Mutating a nanobody against the toxin RelE

A phenylalanine sits on a helix of the target, with glutamates on one side of it and an asparagine and an isoleucine on the other. The target is the addiction module toxin RelE from the Patescibacteria group, possibly a single domain of it, and the site spans this helix and the N-terminal strand. All structures and binding effects here are computed rather than measured, and they may be mistaken.

Target sequence: MYHKHYTKRFQKSFKKVIRSGKIKREEVEFVINILASGDKLAPNYQDHPLHGRFDGFRECHVKGDLLLMYYIKNQELVLVLFDIGTHSELF

Starting nanobody: QVQLVESGGRLVQTGGSLRLSCAASGDTFSIYIVGWFRQAPGKEREFVAAIYFESGSTYYADSVAGRFTISRDNAKNTVALQMNSLKPEDTAIYYCAAQLSVDRNYGFAYWGQGTQVTVSS

This is the structural model for those sequences.
Amino acid sequence: MYHKHYTKRFQKSFKKVIRSGKIKREEVEFVINILASGDKLAPNYQDHPLHGRFDGFRECHVKGDLLLMYYIKNQELVLVLFDIGTHSELF
Amino acid sequence: QVQLVESGGRLVQTGGSLRLSCAASGDTFSIYIVGWFRQAPGKEREFVAAIYFESGSTYYADSVAGRFTISRDNAKNTVALQMNSLKPEDTAIYYCAAQLSVDRNYGFAYWGQGTQVTVSS
């Protein structure tokens, strides 16, 4: 089980995403809660590691074209919520 | 603090139905989400269904969507999982879990001990 850490980058992007009406706060928080529990996300979320510039990060598809970008500090047991947005907004 | 106890797991035939119940006690006014998870032998625990207490919104894993229904029981501190059209791959220990509104720094922090569901062919 991981303690959630919401980065300032994530918080800014999250407010934007929620304001857009593309997704409900609960839908994003649901995915975050599964990750923070250390449980397996269903295959439809396409949770996978990133490489290159973002080596050590992971991403999953929360809904539609919306991606959650995160990483885990295993020694500290912290889930770091880094950013959220479309592929073009993140990369 | 919240305590969760699952009940209703048993052996059923393929195509059958089963209703699981999760009884909550303790600080139940603080419950924000209740979820059902399952773990089959040799597999990682996976999400099944969840219900948000404030909004009533429900969420389902794709593998159970259309077959399972999560609900809160009227006049009781219980959350139910109605499982229809059961398949052998639904065989698992089923856990209920909760997150409290006052403790959102973690995911699902409160867990029951589980109830075994076995679906025979």

Numbering is sequential along each chain and follows no antibody scheme. In the starting design, CDR2 faces target Glu26, Glu27 and Phe30, while CDR3 runs along target Met1 to Lys4 and reaches Asn33 and Ser37. The framework lies against target Phe30, Ile34, Asp39, Lys40 and Asn44. Each round mutates the current lead, the best design so far.

Round 1 changes binder Arg104 to Leu in CDR3, where the arginine hydrogen bonds through its backbone to target Lys4. The mutation is predicted to leave the nanobody about as good a binder, so it is not kept. Leucine makes the same bond, which needs no particular side chain.

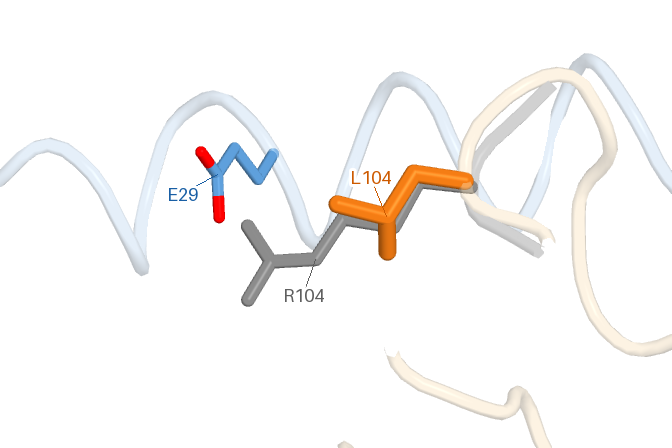
Arg104 to Leu near target Glu29, with the old side chain gray, the new one orange and target residues blue. Dashes in these pictures mark polar contacts in a single prediction; the text goes by what most predictions agree on, which may be fewer bonds.

Round 2 changes Ile33 to Leu in CDR1. The isoleucine only grazes target Asn33, which happens to share its number. Predicted affinity is improved, and the variant becomes the current lead. Leucine rests against the asparagine, probably because branching farther from the backbone puts its bulk within reach.

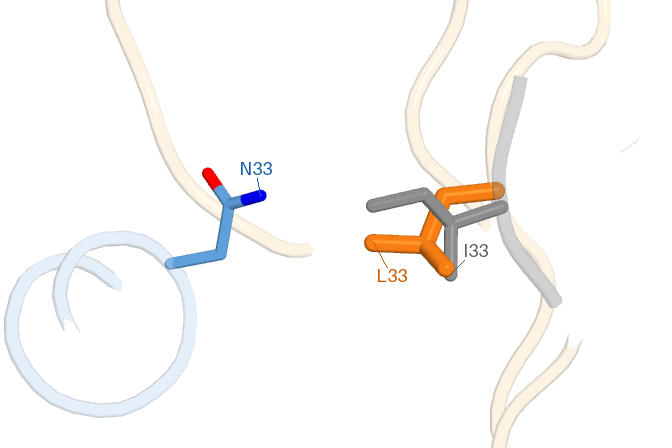
Binder Ile33 to Leu beside target Asn33.

Round 3 changes Tyr52 to Asp in CDR2. The tyrosine lies against target Glu26 and hydrogen bonds to the backbone of target Phe30. In silico, this should sharply lower affinity, and the tyrosine stays. The variant cannot be placed reliably on the target. Aspartate likely falls short of the helix backbone while bringing a negative charge toward an acidic patch.

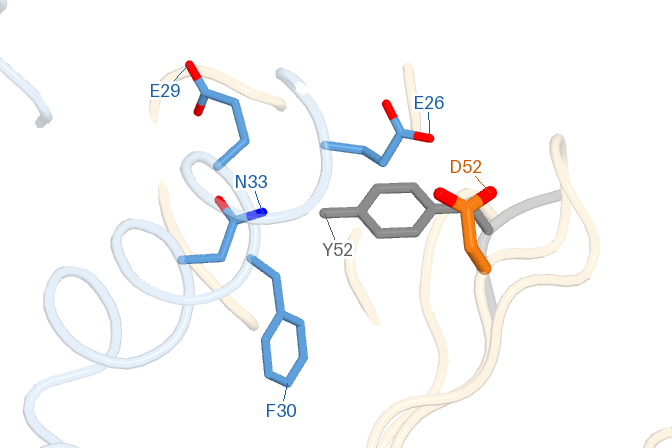
Tyr52 to Asp, with target Glu26, Glu29, Phe30 and Asn33.

Round 4 pairs Arg104 to Phe with Tyr106 to Thr in CDR3. The arginine has its backbone bond to target Lys4, and the tyrosine covers target Met1, Tyr2 and His3. In this variant, modelled binding is far weaker than in the current lead, and both mutations are dropped. No dependable binding arrangement emerges. Losing the ring over the target's N-terminus is a plausible cause, but the two effects cannot be separated.

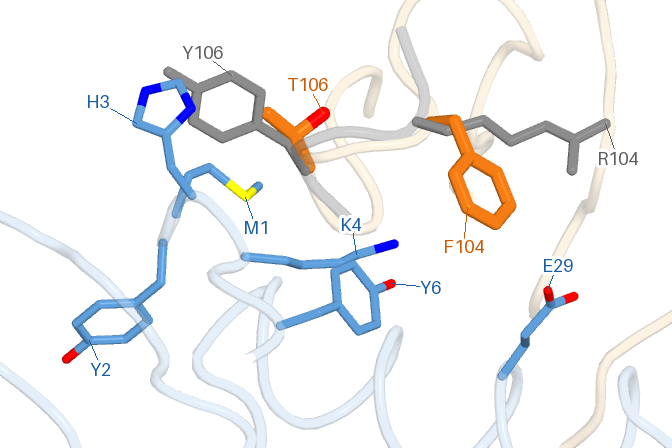
Arg104 to Phe and Tyr106 to Thr, with target Met1 to Lys4, Tyr6 and Glu29.

Round 5 combines Tyr52 to Lys and Tyr59 to Gly in CDR2. The first tyrosine meets target Glu26 and the Phe30 backbone, and the second leans on target Glu27 and Phe30. Once both mutations are in the sequence, affinity is expected to be much lower, so neither is kept. The binder's placement becomes uncertain. Any attraction between lysine and the glutamates apparently cannot make up for losing two rings.

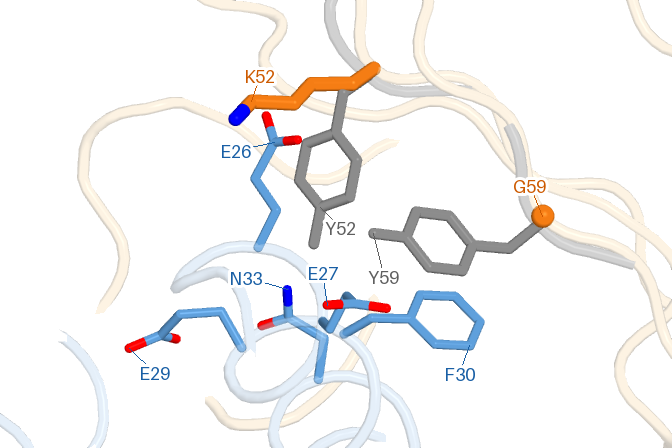
Tyr52 to Lys and Tyr59 to Gly laid onto the earlier design's pose, near target Glu26, Glu27 and Phe30.

Round 6 changes Tyr106 to Asp alone, replacing the ring that covers target Met1, Tyr2 and His3. This leaves a far weaker predicted binder, which is set aside. Its contacts cannot be assigned with confidence, but a short, charged side chain is presumably costly to take out of water and covers little of the strand.

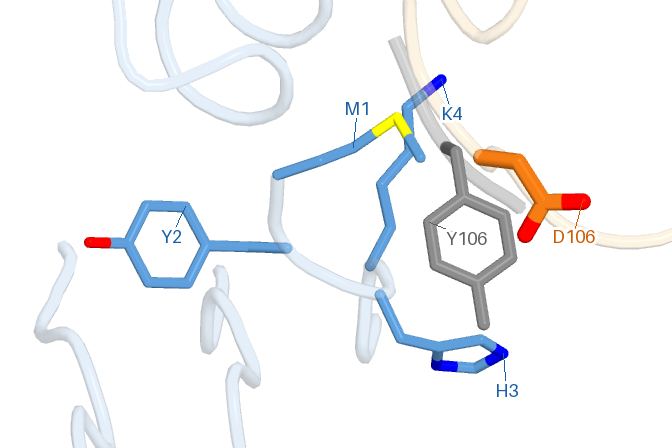
Tyr106 to Asp laid onto the earlier design's pose, beside target Met1 to Lys4.

Round 7 changes Tyr106 to Lys, over the same target residues. Computed affinity is compromised, and the tyrosine is retained. Lysine still touches target His3 but loses Met1 and Tyr2. Its long hydrocarbon stem may replace part of the ring's surface, which would explain a milder loss than with aspartate.

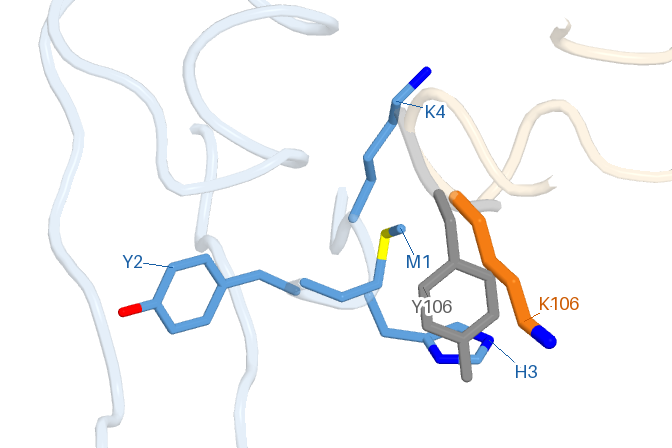
Tyr106 to Lys, with target Met1, Tyr2, His3 and Lys4.

Round 8 changes Gln99 to Asn in CDR3, where the glutamine hydrogen bonds to target Asn33. By calculation, this should lower affinity greatly, and the mutation is discarded. Asparagine still makes the hydrogen bond, so the contacts do not explain the loss. An amide one carbon shorter may reach its partner only with some strain.

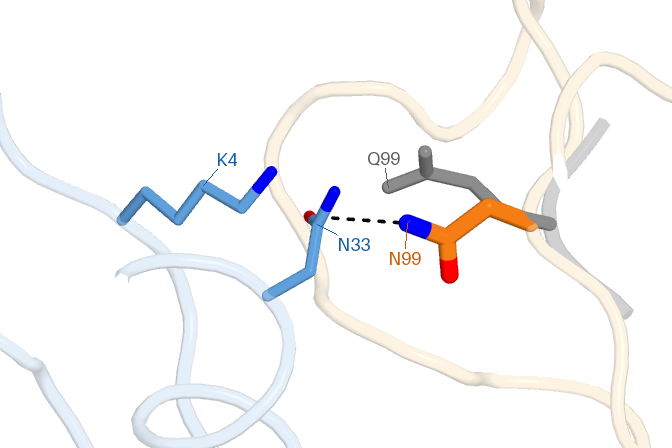
Gln99 to Asn near target Lys4 and Asn33.

Round 9 repeats Arg104 to Leu, now in a binder carrying Leu33. The arginine's contact is still the backbone bond to target Lys4. In this variant, predicted binding is stronger than in the current lead, which it replaces. The backbone bond persists, and the contacts account for neither the gain nor the difference from round 1. The effect may depend on the surrounding sequence or reflect variation between predictions.

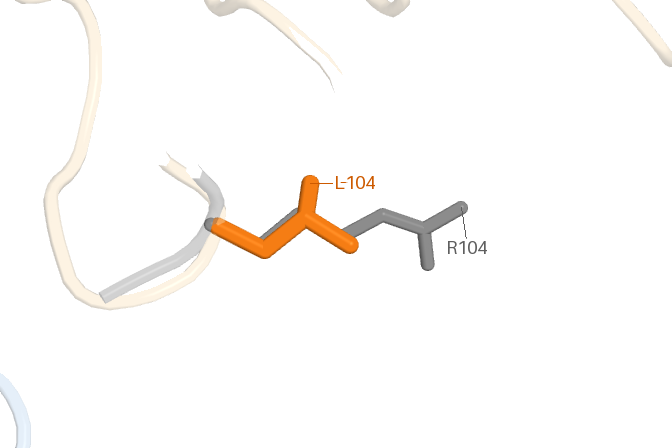
Arg104 to Leu, with no target residue close enough to be drawn.

Round 10 pairs Phe53 to Met in CDR2 with Ala109 to Leu in CDR3. The phenylalanine has no consistent target contact, and the alanine just brushes target Met1. With both in the sequence, affinity is expected to be higher, and both are carried forward. Binder Met53 also makes no lasting contact, while Leu109 settles against target Met1. That hydrophobic pairing is a plausible source of the gain, though neither mutation is tested alone.

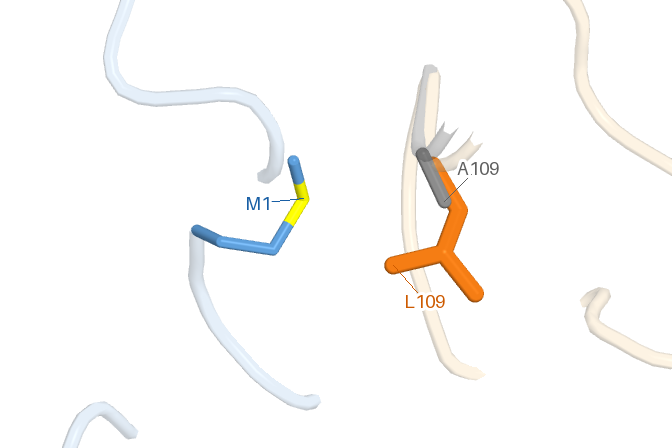
Ala109 to Leu beside target Met1.

Round 11 combines Gln99 to Asn with Leu104 to Gln. The old residues hydrogen bond to target Asn33 and, through the backbone, to target Lys4, respectively. The pair leaves the nanobody a weaker binder in the model and is not adopted. Binder Gln104 keeps the backbone bond, but Asn99 now hardly reaches target Asn33. This fits a need for glutamine's length at position 99, although the change at 104 may contribute.

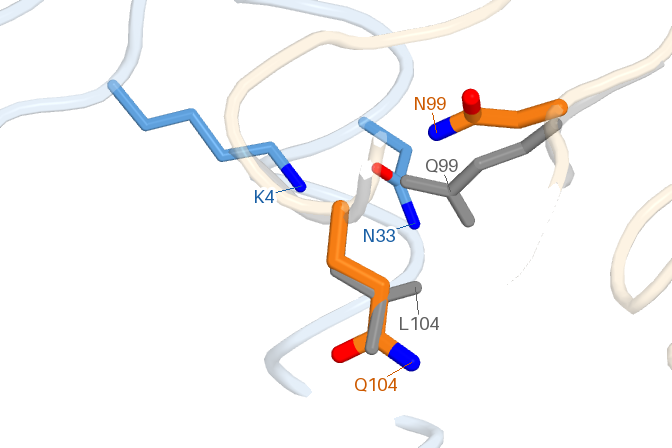
Gln99 to Asn and Leu104 to Gln, with target Lys4 and Asn33.

Round 12 changes binder Leu33 to Ala, trimming the side chain that rests on target Asn33. Predicted affinity is severely compromised, so leucine remains. No trustworthy complex is obtained. Together with round 2, this suggests that the position needs enough bulk, suitably shaped, to fill the space beside the helix.

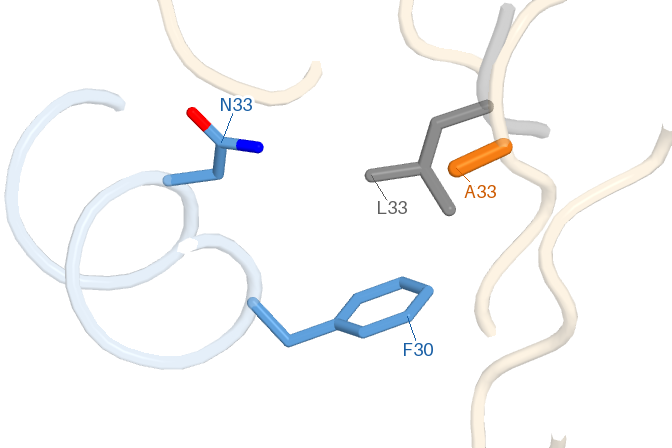
Binder Leu33 to Ala, with target Phe30 and Asn33.

Round 13 changes Tyr106 to Phe. In the current lead, the tyrosine lies on target Tyr2 and His3, and its backbone bonds to target Lys4. In silico, the mutation should lower affinity, and it is not kept. Phenylalanine preserves all these contacts, so they offer no explanation. The missing hydroxyl may matter for polar interactions at the edge of the ring.

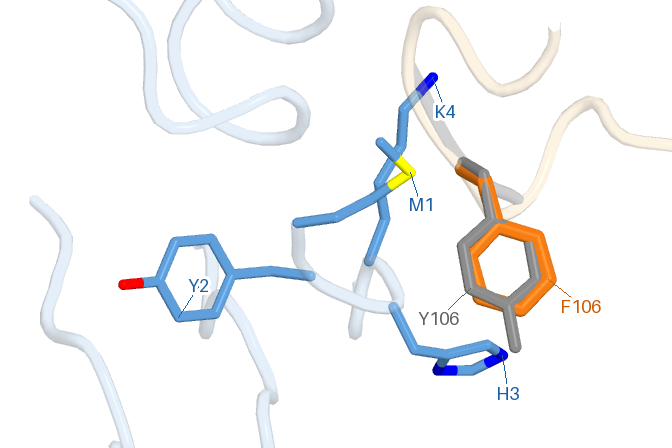
Tyr106 to Phe alongside target Met1 to Lys4.

Round 14 changes Tyr59 to Arg in CDR2, where the ring sits against target Phe30. In the arginine variant, computed binding is far weaker than in the current lead, which stands. The model finds no convincing way to seat it. Despite the nearby glutamates, a flexible cation seems a poor substitute for contact between aromatic rings.

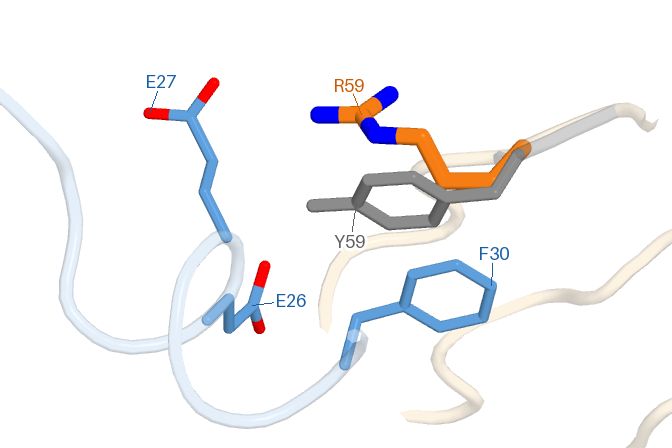
Tyr59 to Arg laid onto the earlier design's pose, with target Glu26, Glu27 and Phe30.

Round 15 changes Tyr59 to Ser, again replacing the ring against target Phe30. Once serine is in the sequence, affinity is predicted to be much lower, and the tyrosine stays. The binding geometry is again unresolved. Serine offers a hydroxyl without a ring, which supports the idea that aromatic surface is what counts here.

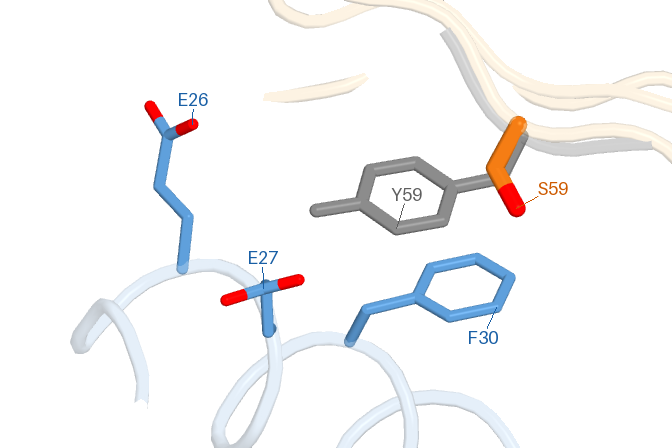
Tyr59 to Ser laid onto the earlier design's pose, near target Glu26, Glu27 and Phe30.

Round 16 changes Tyr32 to His in CDR1, where the tyrosine has no stable contact with the target. The mutation leaves the nanobody a stronger predicted binder and joins the current lead. Histidine makes no stable contact either, so the reason is unclear. It might help shape the loop that presents the neighbouring binder Leu33.

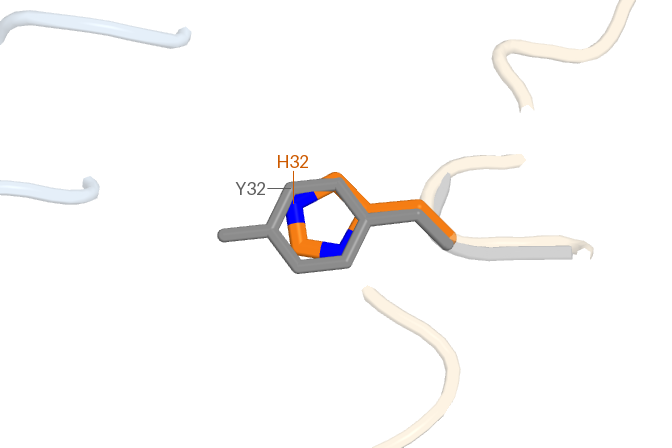
Tyr32 to His, with no target residue near enough to show.

Round 17 changes Phe29 to Asp, at another CDR1 position without a regular partner on the target. Computed affinity is essentially unaltered, and the mutation is not taken up. Aspartate gains no partner, which probably explains why so large a chemical change matters so little.

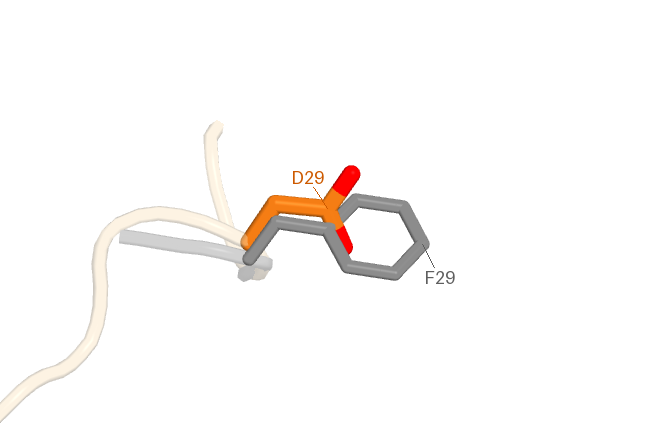
Binder Phe29 to Asp, with no target residue within drawing range.

Round 18 changes Ser101 to Leu in CDR3, where the serine makes no persistent target contact. According to the model, this should not appreciably alter affinity, and the serine stays. Leucine also fails to engage the target, suggesting that hydrophobic bulk here has no surface to meet.

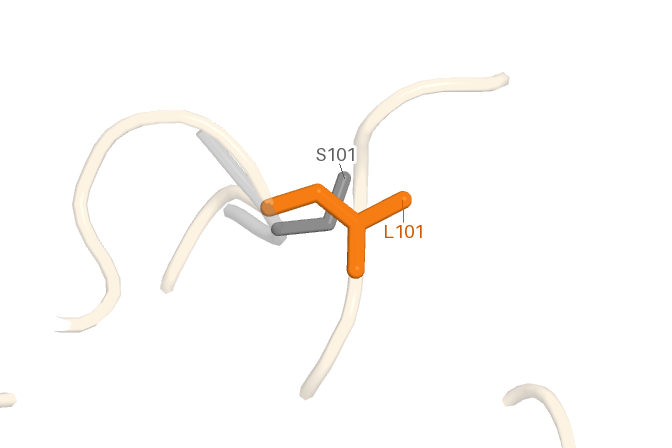
Ser101 to Leu, with no target residue close enough to appear.

The best design is the lead from round 16, carrying Tyr32 to His, Ile33 to Leu, Phe53 to Met, Arg104 to Leu and Ala109 to Leu. It is predicted to bind far better than the starting nanobody, and its interface is modelled with confidence.

Final sequence: QVQLVESGGRLVQTGGSLRLSCAASGDTFSIHLVGWFRQAPGKEREFVAAIYMESGSTYYADSVAGRFTISRDNAKNTVALQMNSLKPEDTAIYYCAAQLSVDLNYGFLYWGQGTQVTVSS

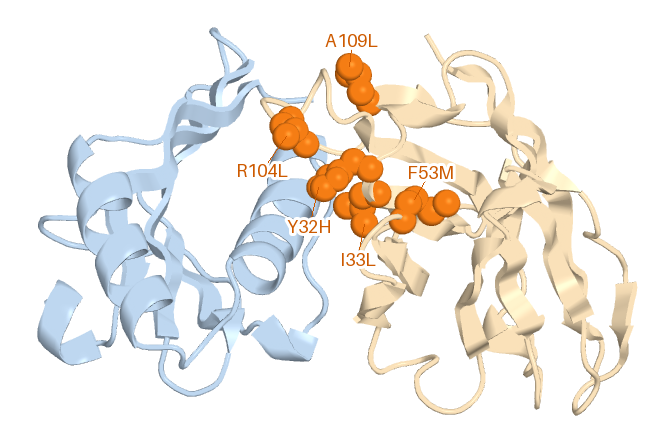
The whole final complex, with the target pale blue, the binder pale orange and side chains that differ from the start as orange spheres.

Along the target helix, the predictions favor tyrosines at binder positions 52 and 59, covering target Glu26, Glu27 and Phe30. At target Asn33 they favor a leucine at binder position 33 for packing and a glutamine at 99 for hydrogen bonding. Along the N-terminal strand, they prefer binder Tyr106, hydroxyl included, over target Tyr2 and His3, next to backbone bonds from binder positions 104 and 105 to target Lys4. Binder Leu109 against target Met1 is favored in company with Met53, while the gains from binder His32 and Leu104 lack a clear structural cause.

Other modelled contacts persist but are untested. Binder Ser55 and Ser57 hydrogen bond to target Glu26, framework Phe37 and Phe47 meet target Ile34, and framework Arg45 forms a salt bridge with target Asp39. The predictions argue against shortening the side chains at binder positions 33 and 99, and against trading the tyrosines at 52, 59 and 106 for small or charged residues, even where a positive charge looks complementary to the target's glutamates.